# Substitutions in a nanobody against a RelE/StbE family toxin

The target is an mRNA interferase toxin of the RelE/StbE family, from a type II toxin-antitoxin system. Its site combines strands rich in hydrophobic side chains, a loop bearing charged residues, and nearby helices.

Target sequence: MKRPLLRSPAFVRAAQKLVKKNPDIIREFHSTLELLAENAFHPKLKTHKLKGKLEGSWACSVDYDLRILFDFVTFQGKEAILLLTLGTHKEVY

Starting nanobody: QLQLVESGGGLVQAGGSMRLSCAASRNIIVVFVGWHRQAPGKQRELVAKITNEFINYADSVKGRFTISRDNTKNTVYLQMNSLKVEDTAVYYCAALTDNTLEQYWGQGTQVTVSS

This is the structural model for those sequences.
Amino acid sequence: MKRPLLRSPAFVRAAQKLVKKNPDIIREFHSTLELLAENAFHPKLKTHKLKGKLEGSWACSVDYDLRILFDFVTFQGKEAILLLTLGTHKEVY
Amino acid sequence: QLQLVESGGGLVQAGGSMRLSCAASRNIIVVFVGWHRQAPGKQRELVAKITNEFINYADSVKGRFTISRDNTKNTVYLQMNSLKVEDTAVYYCAALTDNTLEQYWGQGTQVTVSS
């Protein structure tokens, strides 16, 4: 099931900082977003529900360290993905 | 050192209403802010969350609780109507900050609903 991606202001700021700091990640980051929209539960993403302090939100992997934080939301009557921010493994867990 | 302080809890009869407040010690930009609760012997659960323009509620409170915020006062509110005994819990305010990606919790405020 393909879902629209909605970008929060926090996500946009985090993505801009990532690209400036590590421009080599752009291709992998963009590929991960495309896969997330196409199939959020694709095994490559390692999508999982967060527990504890971040309960109610989800994470998927861009690489071994970088995670995309997101929620499933309803937007204009359809299920969509709200991109919340980016974080390293240490920052998320 | 951000601090979140909950207030407004207490004892209320079933069917009653109560408003909780969560005041932040300073102005912050957040990814999300919301309320969780923990009843005795149960796990903490999300009650309501504001993420940018989206609001999410737990199914158990939908239609009875309303989350809102006043950015001029750095305060988030939870209006709780039609309270039930099963709403009895410690209610925690939580926020995830934008710039540091730090998650902060308040100390909690007890809400007790008597039949």
């Amino acid at each position: 099931m393909k879902r629209p991606l909605l970008r929060s202001p926090a996500f946009v700021r985090a993505a801009q900082k990532l690209v400036k700091k590590n421009p080599d990640i752009i291709r992998e980051f963009h590929s991960t977003l495309e896969l997330l929209a196409e199939n959020a539960f694709h095994p490559k993403l390692k999508t999982h529900k967060l527990k504890g302090k971040l309960e109610g939100s989800w994470a998927c992997s861009v690489d071994y360290d970088l995670r995309i934080l997101f929620d499933f939301v309803t937007f204009q009557g359809k299920e969509a993905i709200l991109l919340l921010t980016l974080g390293t493994h240490k920052e998320v867990y | 050192q951000l601090q979140l302080v909950e207030s407004g809890g207490g004892l209320v009869q079933a069917g009653g209403s109560m408003r909780l407040s969560c005041a932040a010690s300073r102005n912050i930009i957040v990814v999300f802010v919301g309320w969780h609760r923990q009843a005795p012997g149960k796990q903490r659960e999300l009650v309501a969350k504001i993420t940018n323009e989206f609001i999410n509620y737990a199914d158990s409170v939908k239609g009875r609780f309303t989350i809102s915020r006043d950015n001029t006062k750095n305060t988030v509110y939870l209006q709780m109507n039609s309270l039930k005994v099963e709403d009895t819990a410690v209610y925690y305010c939580a926020a995830l900050t934008d710039n540091t990606l730090e998650q902060y919790w308040g100390q909690g405020t007890q809400v007790t609903v008597s039949s």

All structures and binding changes here are computed from predicted interfaces, not measured. Residues are numbered sequentially along each chain, not by an antibody scheme. Every substitution is in the nanobody, and each design is compared with the reference, the best design so far.

## Valine in place of Asn52

Swapped into the starting nanobody, valine in place of Asn52 does not alter predicted binding. In CDR2, the second complementarity-determining region, Asn52 rests against target Pro9. Valine is more hydrophobic but only grazes target Ser8 and Pro9, so it probably buries little extra surface. Asn52 stays.

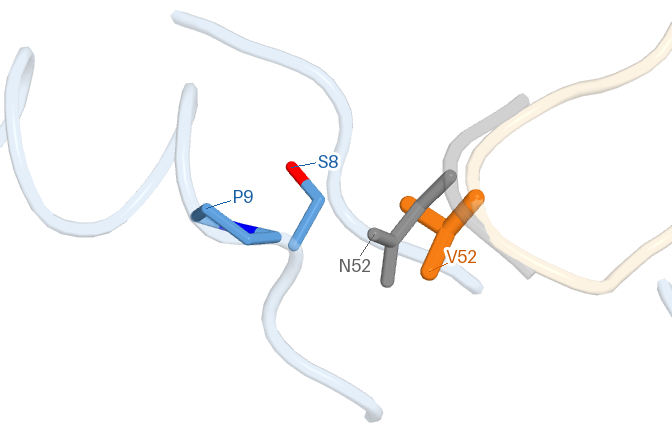
Valine (orange) in place of Asn52 (gray), beside target Ser8 and Pro9 (blue). The close-ups each come from a single predicted structure, whose polar contacts are dashed; the description keeps to bonds found in a majority of the models.

## Tryptophan in place of Val31, phenylalanine in place of Thr51

This pair makes a much worse binder in the prediction. Val31 in CDR1 lies against target Leu84 and Thr85, and Thr51 in CDR2 against target Leu82 and Leu84. The variant cannot be placed reliably. Large rings may crowd these strands, though neither substitution can be blamed alone.

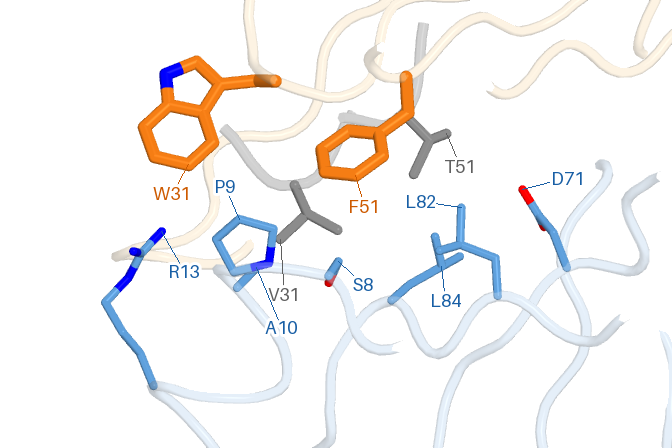
Tryptophan and phenylalanine in place of Val31 and Thr51, with target Asp71, Leu82 and Leu84.

## Phenylalanine in place of Val31, tryptophan in place of Lys49

When these aromatic residues enter the reference, predicted binding is greatly weakened. Lys49 in CDR2 forms a salt bridge with target Asp71 and a hydrogen bond with target Ser57. Tryptophan lacks its charge, and Phe31 adds bulk, but the variant's orientation is too uncertain to show what replaces the old contacts.

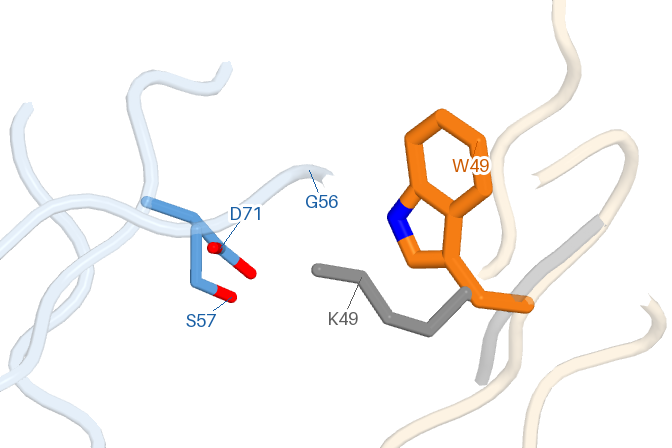
Tryptophan in place of Lys49, overlaid on the reference pose near target Gly56, Ser57 and Asp71.

## Leucine in place of Val31, proline in place of Ile55

With these substitutions, affinity is expected to rise sharply. Leu31 still meets target Leu84 and Thr85, while CDR2 position 55 makes no lasting contact before or after. Elsewhere, binder Thr51 gains a hydrogen bond to target Asp71, framework Leu46 reaches target Glu55, and binder Leu96 reaches target Lys53. Binder Asn52 and Trp105 lose their packing against target Pro9 and Lys53, respectively.

Leucine may fill space better and proline may stiffen the backbone, but their effects cannot be separated. Both carry forward in the new reference.

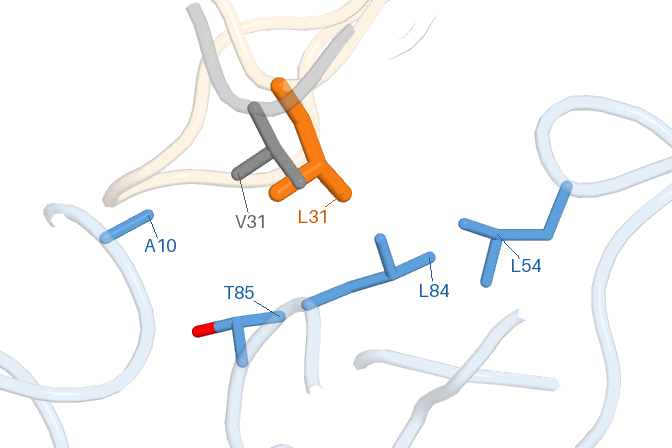
Leucine in place of Val31, with target Ala10, Leu54, Leu84 and Thr85.

## Arginine in place of Phe32, valine in place of Leu96

Placed in the reference, this pair leaves modelled binding about the same. In CDR1, Arg32 keeps phenylalanine's contact with target Leu54 and adds hydrogen bonds to the backbone of target Lys53 and Glu55. In CDR3, the shorter Val96 only brushes target Lys53 and Leu54, and binder Lys49 loses its hydrogen bonds to target Gly56 and Ser57. Gains and losses may cancel, and the reference stands.

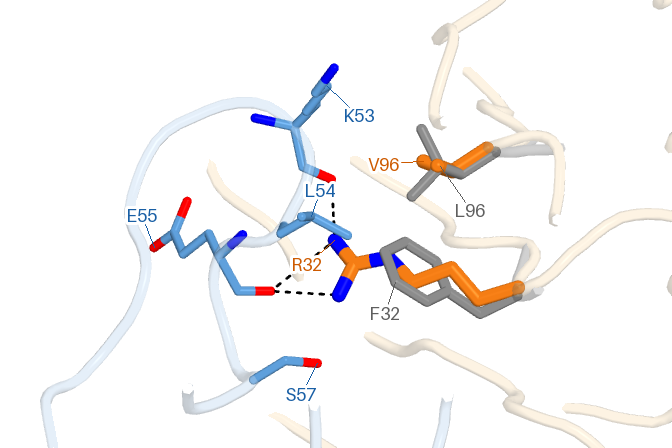
Arginine and valine in place of Phe32 and Leu96, with target Lys53, Leu54 and Glu55.

## Histidine in place of Lys49

Histidine here gives what is predicted to be a far poorer binder. Lys49 hydrogen-bonds to target Ser57 and the Gly56 backbone while pairing with target Asp71. No dependable pose emerges for the variant. Histidine is shorter and mostly uncharged, which suggests that this position needs lysine's reach, its charge, or both.

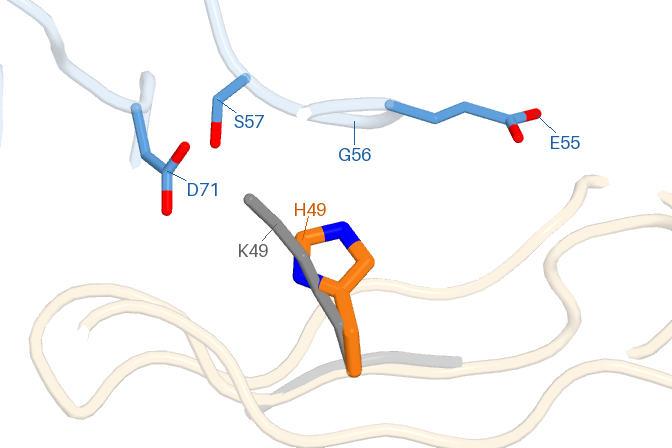
Histidine in place of Lys49, overlaid on the reference pose near target Gly56, Ser57 and Asp71.

## Tyrosine in place of Phe54

When tyrosine is introduced at this CDR2 position, computed binding is essentially unchanged. Either ring sits against target Leu6, Val73, Phe75 and Leu82, a hydrophobic patch on the strands. The added hydroxyl seems tolerated without contributing, and Phe54 stays.

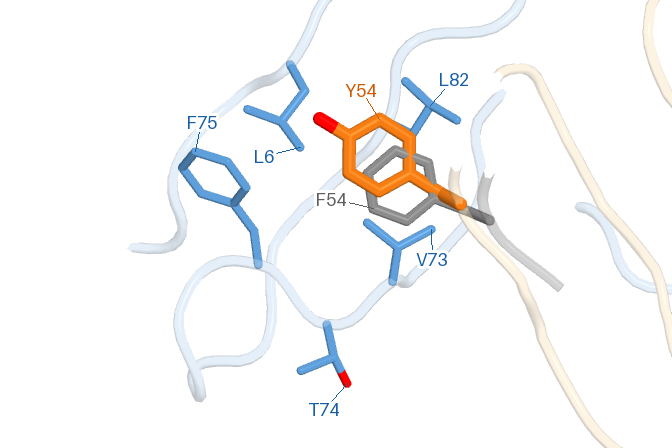
Tyrosine in place of Phe54, with target Leu6, Val73, Phe75 and Leu82.

## Asparagine in place of Phe54

With asparagine at the same position, affinity is expected to fall steeply. Of the target patch, only Val73 remains in contact. The nanobody shifts, and its Lys49 loses the hydrogen bond to target Gly56. A small polar amide apparently cannot cover the surface that a ring buries.

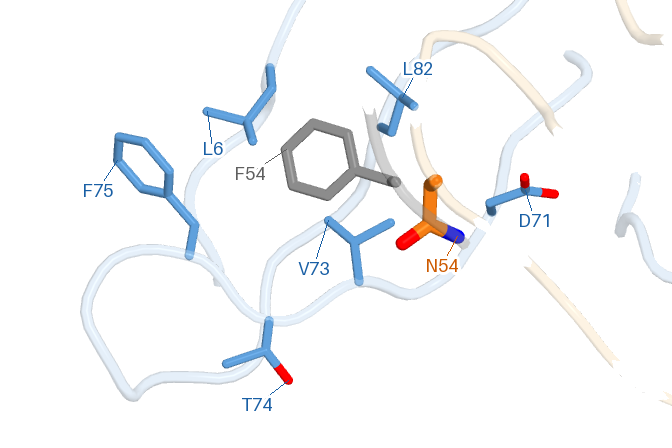
Asparagine in place of Phe54, with target Leu6, Val73, Phe75 and Leu82.

## Histidine in place of Leu101, tyrosine in place of Gln103

Swapped into the reference, these CDR3 substitutions severely impair predicted binding. Leu101's backbone hydrogen bond to target Lys53 gives way to one between His101 and the backbone of target Glu91. Tyr103 keeps glutamine's packing against target Lys53 and also bonds to its backbone. However, binder Leu31, Lys49 and Leu96 lose contacts with target Leu84, Gly56 and Lys53, respectively. The local gains seem to cost the wider fit.

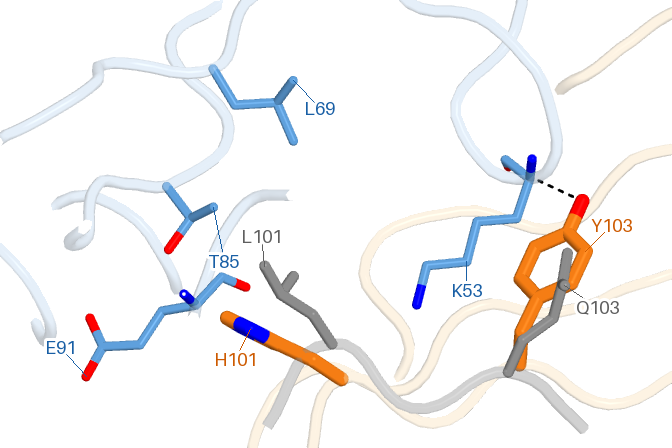
Histidine and tyrosine in place of Leu101 and Gln103, with target Lys53, Thr85 and Glu91.

## Valine in place of Phe54, leucine in place of Asp98

This design is modelled as a much weaker binder, with no trustworthy placement. It gives up the ring on the hydrophobic patch, as well as Asp98 in CDR3, which touches target Ala10 and forms a salt bridge with target Arg13. Losing the ring is a plausible cause, given the asparagine result, but is not isolated here.

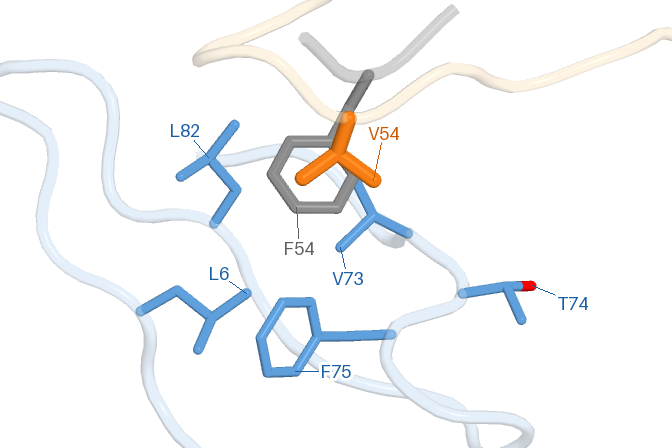
Valine in place of Phe54, with target Leu6, Val73, Phe75 and Leu82.

## Leucine in place of Asn52

When leucine is introduced here, predicted binding improves. The reference's Asn52 only skims target Ser8 and Pro9, whereas leucine packs against both. Valine made no difference in the starting design, so reach probably matters alongside hydrophobicity. This design becomes the reference.

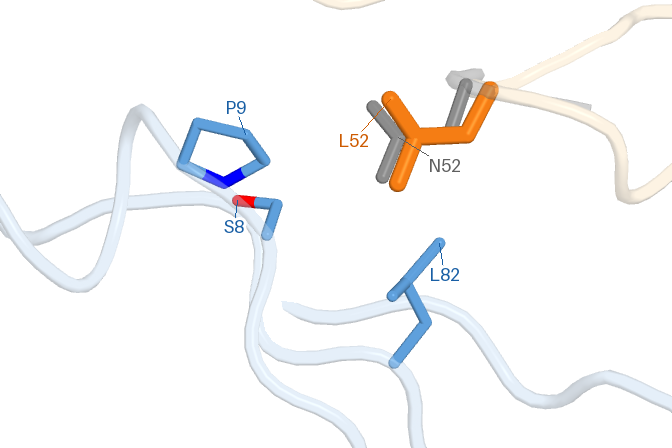
Leucine in place of Asn52, with target Ser8, Pro9 and Leu82.

## Tyrosine in place of Leu96

With tyrosine here, affinity is expected to decrease. Leu96 lies against target Lys53 and Leu54, while tyrosine keeps only the Lys53 contact. Its long, rigid ring may fit this target loop poorly. The reference is unchanged.

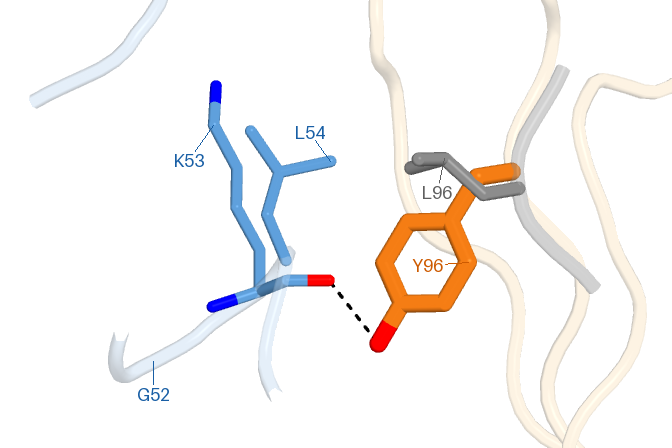
Tyrosine in place of Leu96, with target Gly52, Lys53 and Leu54.

## Threonine in place of Leu96, serine in place of Asp98

Brought into the reference, this pair boosts computed binding. Thr96 trades leucine's packing for a hydrogen bond to the backbone of target Lys53. Ser98 gives up the salt bridge and only grazes target Ala10, Arg13 and Thr85. A short polar side chain may suit the loop's backbone, and salt bridges can contribute little in water, but neither substitution earns sole credit. Both carry forward.

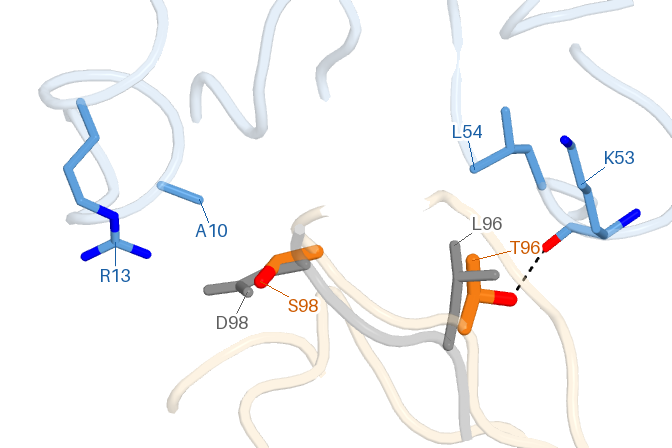
Threonine and serine in place of Leu96 and Asp98, with target Ala10, Arg13, Lys53 and Leu54.

## Arginine in place of Phe32, glycine in place of Ser98

The prediction for this pair is a much worse binder. Arg32 keeps contact with target Leu54 and bonds to the target's Glu55 backbone, but lacks phenylalanine's contact with target Leu84. Binder Leu31 loses target Thr85, and binder Lys49 again loses its hydrogen bonds to target Gly56 and Ser57. Gly98, like serine, hardly meets the target, but may loosen CDR3. Because arginine appeared earlier in a neutral pair, it may not explain the drop alone.

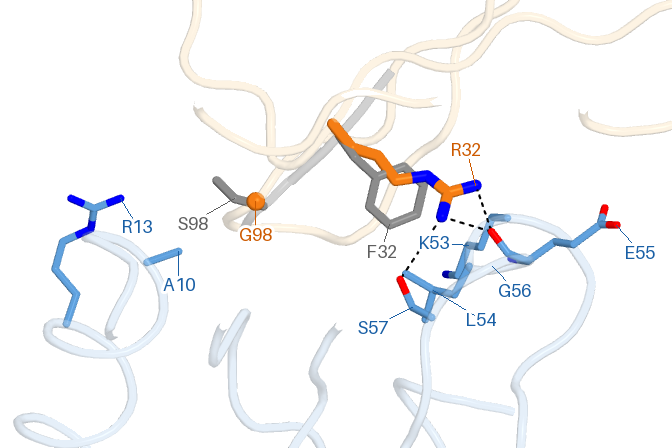
Arginine and glycine in place of Phe32 and Ser98, with target Ala10, Leu54, Glu55 and Ser57.

## Asparagine in place of Lys49, glutamine in place of Leu101

When these amides are introduced, modelled binding is greatly weakened and the pose becomes uncertain. Asparagine cannot reproduce lysine's salt bridge with target Asp71, and glutamine adds polarity where Leu101 packs against target Leu54 and Glu91. Either could contribute.

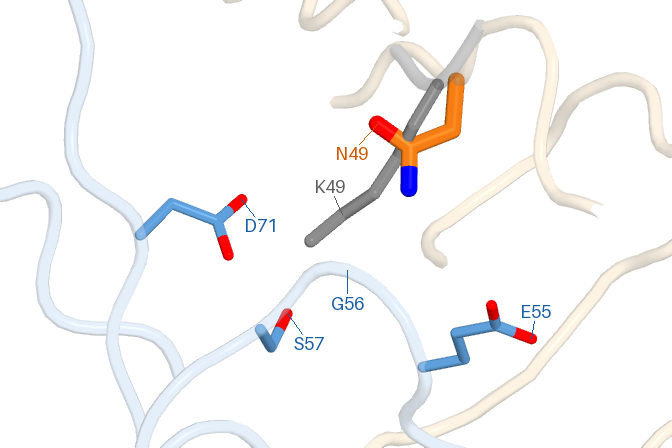
Asparagine in place of Lys49, overlaid on the reference pose near target Gly56, Ser57 and Asp71.

## Histidine in place of Thr51, aspartate in place of Leu52

With this pair, affinity is expected to drop sharply. His51 touches target Ser8, Leu82 and Leu84 but lacks threonine's hydrogen bond to target Asp71. Asp52 scarcely reaches target Ser8 and Pro9, and loses leucine's contact with target Leu82. Histidine's extra packing apparently cannot offset these losses, and neither substitution is kept.

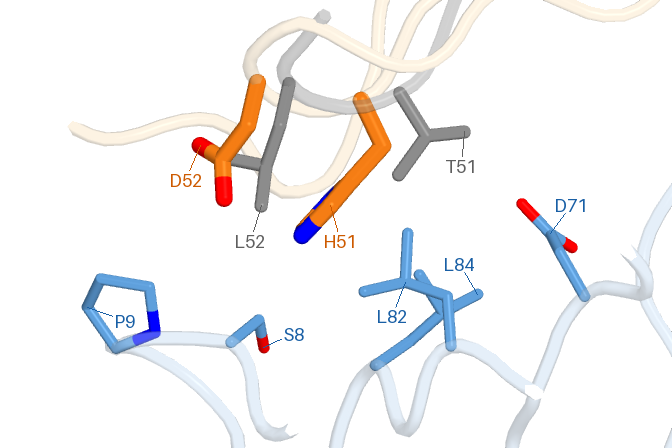
Histidine and aspartate in place of Thr51 and Leu52, with target Ser8, Pro9, Asp71 and Leu82.

## What the target wants from a binder

The best design carries Leu31, Leu52, Pro55, Thr96 and Ser98, and is predicted to bind far better than the start, with a confidently modelled interface.

Final sequence: QLQLVESGGGLVQAGGSMRLSCAASRNIIVLFVGWHRQAPGKQRELVAKITLEFPNYADSVKGRFTISRDNTKNTVYLQMNSLKVEDTAVYYCAATTSNTLEQYWGQGTQVTVSS

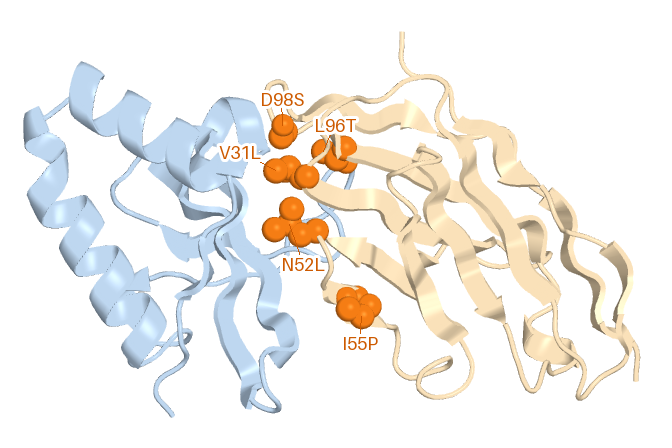
The final complex, with the target pale blue, the nanobody pale orange and side chains that differ from the start as orange spheres.

The predictions favor an interface anchored by the binder's CDR2: lysine at 49 for target Asp71 and Ser57, an aromatic ring at 54 for the hydrophobic patch, and leucine at 52 for target Ser8 and Pro9. Binder Thr51 adds a hydrogen bond to target Asp71, while binder Phe32 and Leu101 cover target Leu54. Two further preferences are supported only as pairs: leucine at 31 with proline at 55, and small hydroxyl-bearing residues at 96 and 98.

The predictions disfavor replacing binder Lys49, removing the ring at 54, or placing tyrosine at 96. On the weaker evidence of paired substitutions, they also disfavor rings at 31 and 51, and new local contacts that come at the expense of the surrounding fit.